Scientist: The target is a sensor of ECF-type sigma factor from unclassified Bacteroidota, possibly just one domain of it.

Target sequence: MKIIVTLSLLAFLFTGVNAQPGEHHCKKREQIKAQKVAFLTEQLNLTVEEAQKFWPLYNDYTAKVEELEKERRKLVNQYDNDKGTLSDKEVAEIYVKLIEIDTKLFKTENEFRKDIKDILSIRKMMELQLAERKFKHELLNKIKHCGPGMPPE

Starting minibinder: VSRFPPPASDDDDDDRDDLRRRIRRAFVEALAKRLFKRARSPKDLRRIAKVAFYALQSLLQALGLADDDEPDEERFQEEIQEAFRRRRRRRRR

Colleague: Every structure and binding outcome here is a prediction, with no experimental measurement behind it.

Scientist: With the starting design as our template, is R22F/A55V/L59R likely to strengthen binding?

Colleague: No, it probably weakens it greatly. Binder Leu59 rests against the target's Ala34 and Val37. Arginine there hydrogen-bonds to target Asn59, but loses Ala34 and brings a positive charge near target Lys33. That may outweigh binder Phe22's new contacts with target Lys27 and Gln31. Binder Val55 keeps alanine's contact with target Trp55.

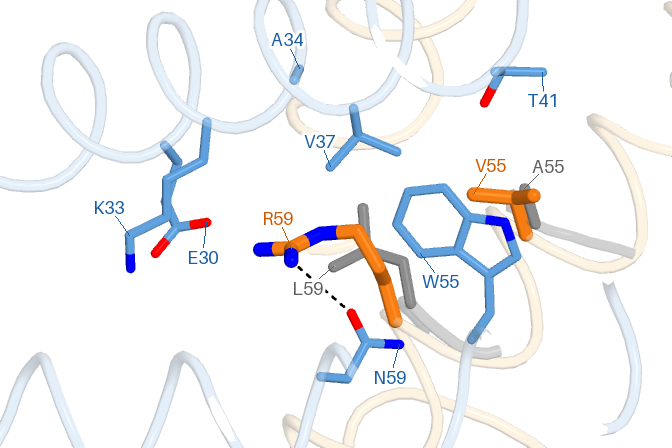
L59R and A55V near target Lys33, Val37 and Trp55, with old side chains gray, new ones orange and target residues blue. Only one of the repeated predictions is pictured each time, with dashes for its possible hydrogen bonds; only those that persist from model to model count as bonds in the text.

Scientist: Categorise F27M/A52V/A55P: affinity-enhancing, affinity-reducing or affinity-neutral.

Colleague: Strongly affinity-reducing, by prediction. No reliable bound arrangement emerges. In the template, binder Phe27 covers target Ala34, Val37 and Ala38, while binder Ala52 only grazes target Thr41. Losing the ring could hurt, as could Pro55, since proline disrupts helical hydrogen bonding.

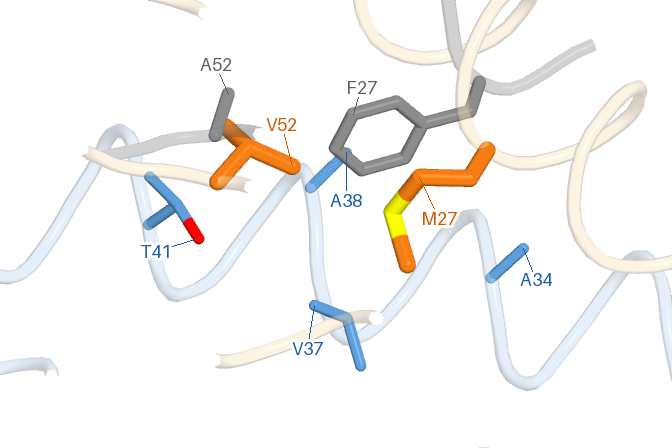
F27M and A52V beside target Ala34, Val37, Ala38 and Thr41.

Scientist: How does D15V/F27Q compare with the template in affinity?

Colleague: It is predicted to fall far short. Binder position 15 has no stable target contact either way. Gln27 still reaches target Ala34 and Val37 but loses Ala38, and contacts shift elsewhere. A polar amide probably suits this nonpolar patch poorly.

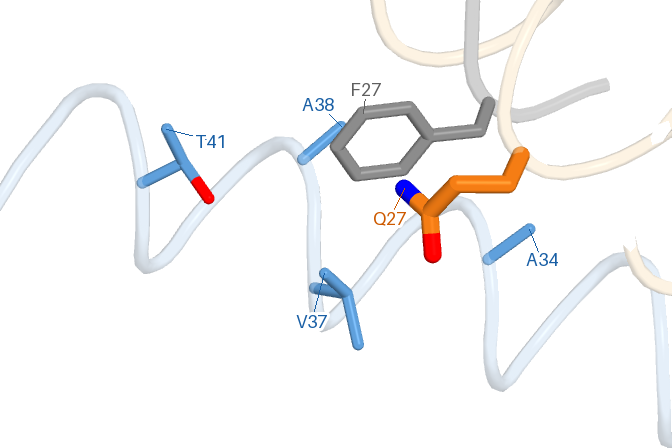
F27Q beside target Ala34, Val37 and Ala38.

Scientist: Is F27Y/S58W likely to strengthen binding?

Colleague: No, it probably weakens it. Binder Tyr27 keeps phenylalanine's contacts, though it adds a hydroxyl at a nonpolar site. Binder Trp58 still meets target Trp55 and adds Pro56, but loses serine's side-chain hydrogen bond to target Asn59. Either mutation could be responsible.

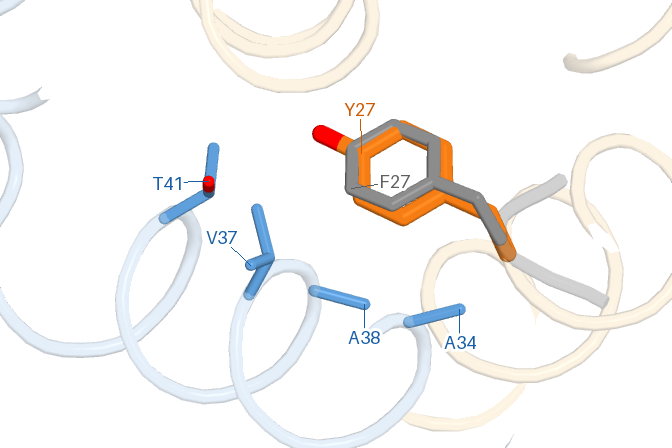
F27Y beside target Ala34, Val37 and Ala38.

Scientist: How would you categorise D15P/R38Y/L59G?

Colleague: As sharply affinity-reducing in the prediction, with no dependable placement on the target. Tyrosine cannot make binder Arg38's salt bridge to target Glu42, and glycine removes the leucine that covers target Ala34 and Val37. Proline and glycine may also destabilise the binder's helices.

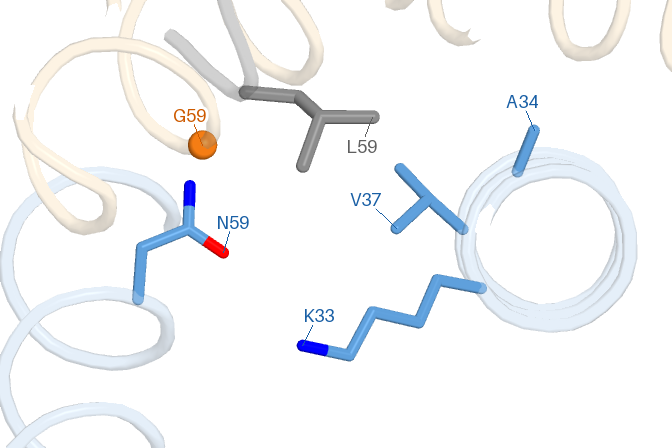
L59G near target Lys33, Ala34, Val37 and Asn59.

Scientist: How does L19K/S58T measure up to the template?

Colleague: Its predicted affinity is a close match. Binder Lys19 replaces leucine's contact with target Glu30 by a salt bridge. Binder Thr58 touches target Trp55 and Pro56 but drops the hydrogen bonds to Asn59. The changes may cancel, or both may matter little. The template stays.

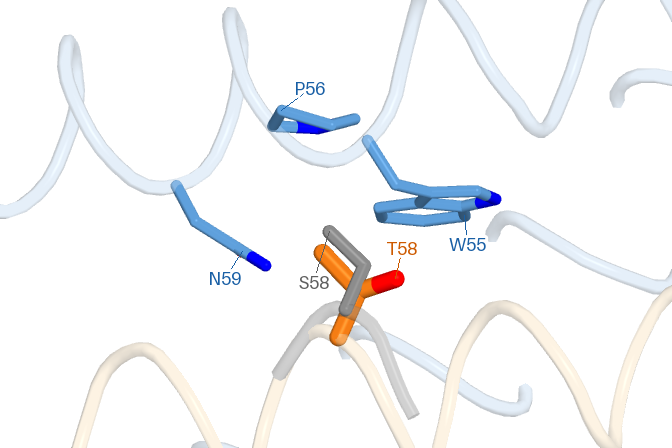
S58T beside target Trp55, Pro56 and Asn59.

Scientist: Is D12L/R34K/A62Q likely to strengthen binding?

Colleague: No, it probably weakens it considerably. Binder Lys34 keeps arginine's contact with target Phe39 and salt bridge to Glu138. Binder Gln62 adds a hydrogen bond to the backbone of target Asn59, and position 12 stays off the interface. These contacts don't explain the decline.

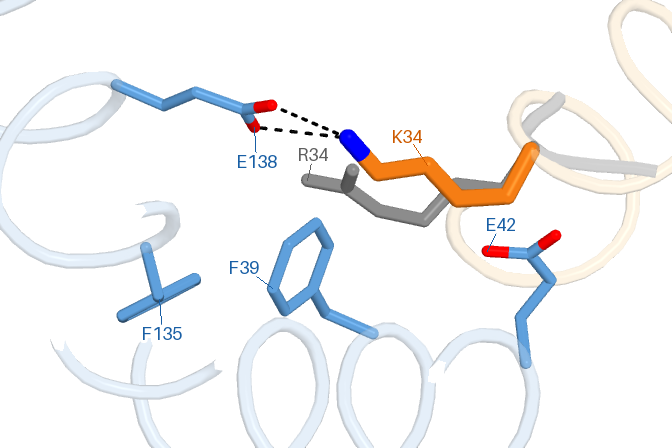
R34K among target Phe39, Glu42, Phe135 and Glu138.

Scientist: Which category fits F4W/P6R/R34Q?

Colleague: Affinity-enhancing, as predicted, so it becomes the template. Binder Gln34 gives up the salt bridge to target Glu138, keeps Phe39 and hydrogen-bonds to Glu42. Binder Arg40 and Ile48 also gain contacts at Glu42, suggesting a closer fit there. Trp4 and Arg6 sit in a binder loop without lasting target contacts, but Gln34 can't be credited alone.

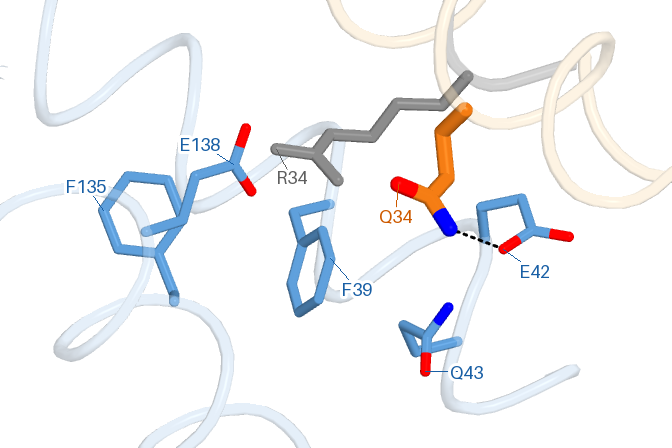
R34Q among target Phe39, Glu42, Gln43 and Glu138.

Scientist: How does L31I/R38Y compare with this template?

Colleague: Its expected affinity falls far short, and the complex no longer takes a convincing shape. Binder Leu31 lies against target Ala38, and isoleucine's branch near the backbone may fit poorly there. Tyr38 again removes the charge that pairs with target Glu42, though neither variant isolates it.

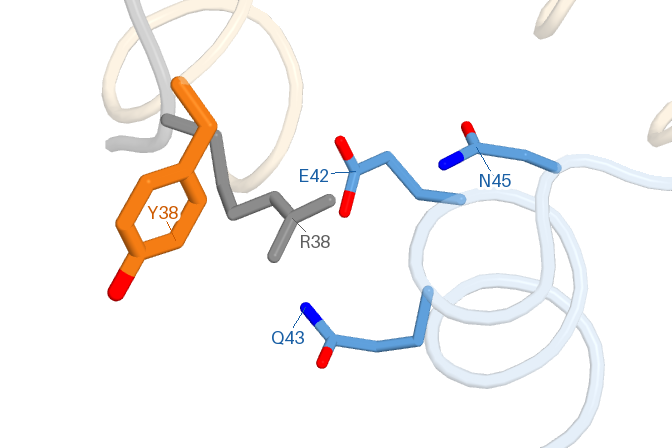
R38Y near target Glu42, Gln43 and Asn45, with the variant laid onto the earlier design's pose.

Scientist: Is R22F/I23R likely to strengthen binding?

Colleague: No, it probably weakens it severely, leaving the binder's position uncertain. Phenylalanine would remove the like-charge pairing of binder Arg22 with target Lys28. However, binder Ile23 sits against target Glu30, and arginine may not replace that compact contact despite its complementary charge.

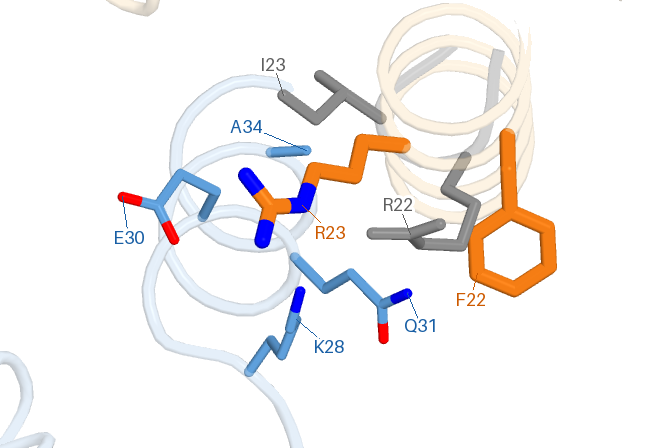
I23R and R22F near target Lys28, Glu30 and Gln31, with the variant laid onto the earlier design's pose.

Scientist: Categorise I48R/Y54V for me.

Colleague: It is predicted to be affinity-enhancing, and becomes the template. Binder Arg48 keeps isoleucine's contact with target Glu42 and adds a salt bridge, while binder Arg38 trades its own bridge for a hydrogen bond to target Gln43. Binder Val54 touches target Ala51 as well as tyrosine's partner, Gln52. Charge pairing and a smaller side chain's closer fit could both contribute.

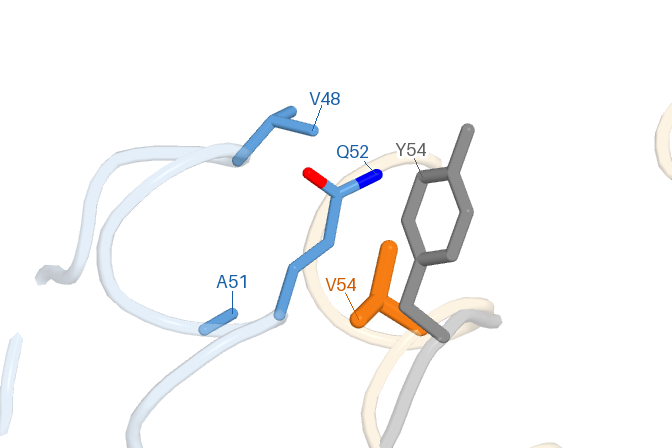
Y54V beside target Val48, Ala51 and Gln52.

Scientist: How does A8V/A26S/A52G compare?

Colleague: It closely matches the template in predicted affinity and isn't kept. Binder Ser26 retains alanine's contact with target Gln31 and adds a hydrogen bond to its backbone, which may only repay the cost of shedding water. Binder position 52 still just brushes target Thr41, and position 8 stays clear.

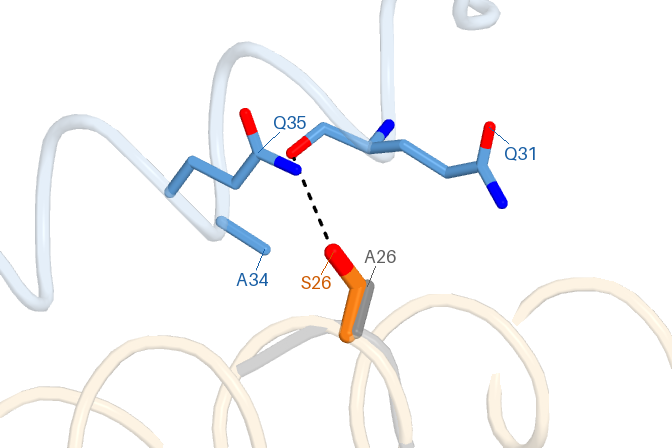
A26S beside target Gln31, Ala34 and Gln35.

Scientist: Is R3I/A8V likely to strengthen binding?

Colleague: No, it is probably neutral. Both positions lie in a binder loop with no persistent target contact before or after, so the added hydrophobic groups presumably have nothing to grip.

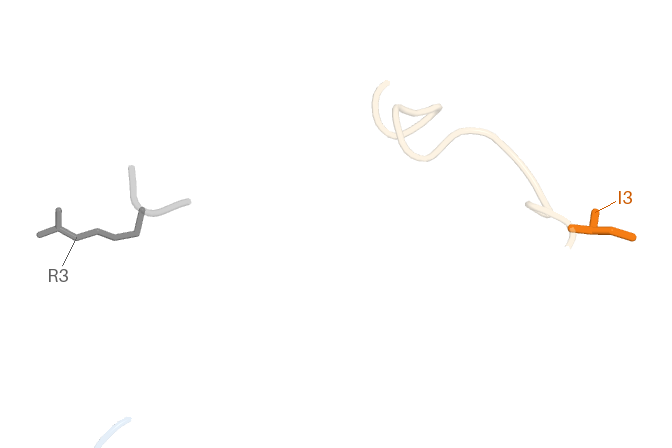
R3I with the old binder laid onto the new pose and no target residue close enough to draw.

Scientist: Where does R3I/R22D fall among the categories?

Colleague: Affinity-neutral, by prediction. Binder Arg22 lies against the like-charged target Lys27 in this template. Aspartate removes that repulsion but forms no salt bridge, only skimming target Gln31, and binder Ile3 stays away. Binder Arg38 switches from target Gln43 back to Glu42 without evident benefit. The template stays.

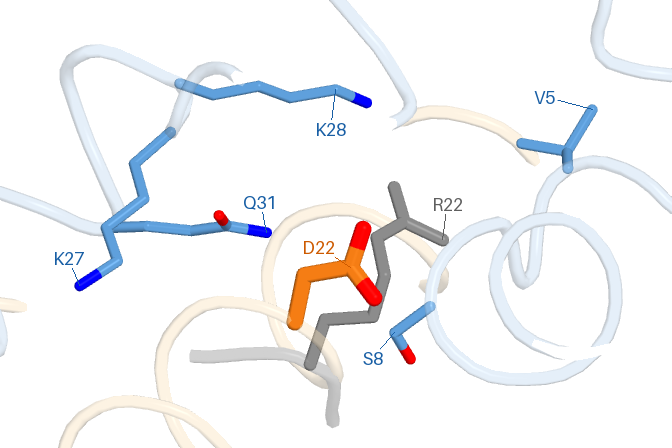
R22D near target Lys27, Lys28 and Gln31.

Scientist: How does R38G/L59R stand against the template?

Colleague: Far below it in predicted affinity, and the binder shifts. Gly38 loses arginine's contacts with target Glu42 and Gln43. Binder Arg59 leaves target Ala34 and Val37 and bridges to Glu30, but sits near the positive Arg29 and Lys33. One salt bridge seems poor compensation for losses on both helices.

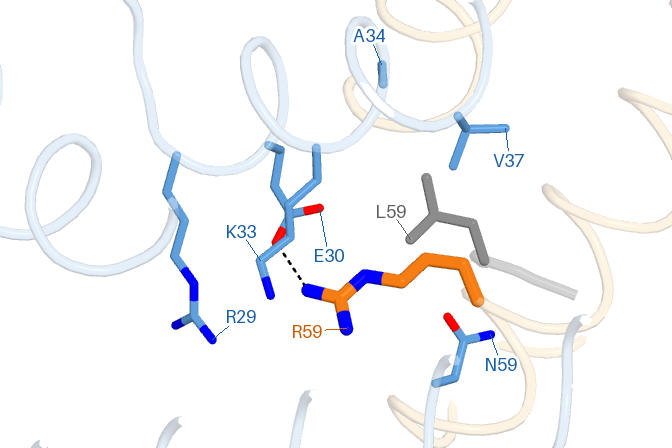
L59R among target Arg29, Glu30, Lys33, Ala34 and Val37.

Scientist: Is F27A/L59P likely to strengthen binding?

Colleague: No, it probably weakens it drastically, and no trustworthy complex is predicted. Binder Phe27 and Leu59 both cover target Ala34 and Val37. Alanine removes most of one side chain, while proline shortens the other and probably distorts its helix.

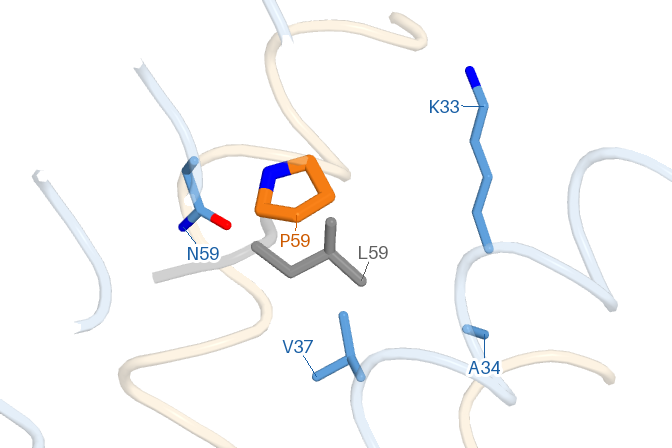
L59P near target Lys33, Ala34, Val37 and Asn59.

Scientist: And how would you categorise L63Y/D72A/R92A?

Colleague: As affinity-neutral in the prediction, so the template stays. Binder Tyr63 leans on target Glu30 and Lys33, which leucine hardly reaches, but contact with these flexible, charged side chains may be worth little. Binder positions 72 and 92 remain off the interface.

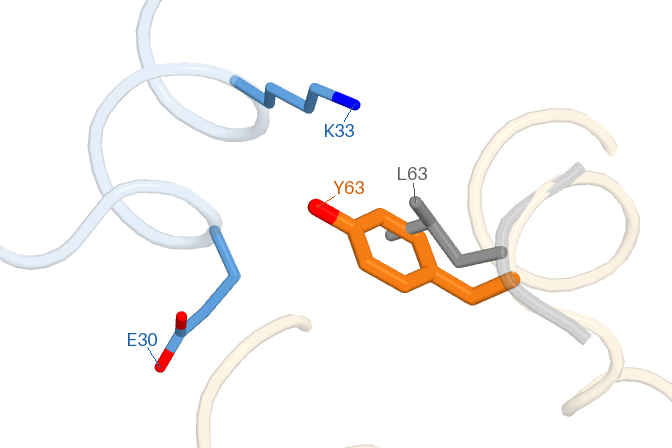
L63Y beside target Glu30 and Lys33.

Scientist: Which design is best overall?

Colleague: The one carrying F4W/P6R/R34Q/I48R/Y54V. It is predicted to bind far better than the starting design, with a confidently modelled interface.

Its sequence is: VSRWPRPASDDDDDDRDDLRRRIRRAFVEALAKQLFKRARSPKDLRRRAKVAFVALQSLLQALGLADDDEPDEERFQEEIQEAFRRRRRRRRR

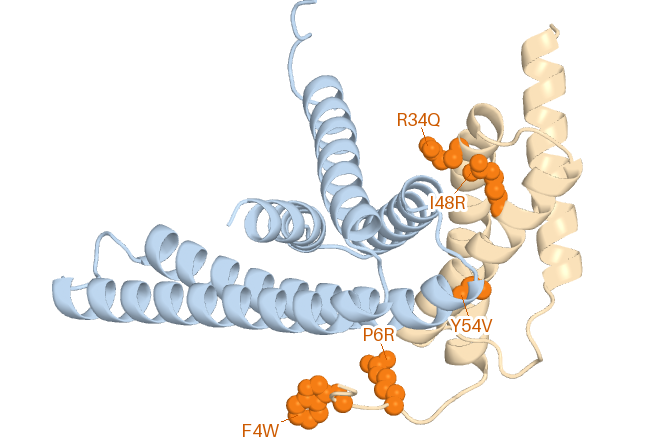
The whole final complex, with the target pale blue, the binder pale orange and side chains that differ from the start as orange spheres.

Scientist: What does this target want from a binder?

Colleague: The predictions favor a hydrophobic centre, with binder Phe27 and Leu59 covering target Ala34 and Val37, and Phe27 reaching Ala38. Every variant replacing either does worse, although each carries other mutations too.

Around target Glu42 and Gln43, they favor polar and positive partners: binder Gln34, Arg38 and Arg48, with Leu31 alongside. The binder's second helix suits small side chains, with Val54 against target Ala51 and Gln52, Ala55 against Trp55, and Ser58 or threonine next to them. Binder Ile23 is worth keeping against target Glu30.

They argue against proline in the interface helices, positive charge at binder position 59 near target Lys33, and losing binder Arg38. Extra polar contacts at binder positions 19 and 26, or extra bulk at 63, bring no evident predicted gain, so the priority is to cover the nonpolar patch and complement target Glu42.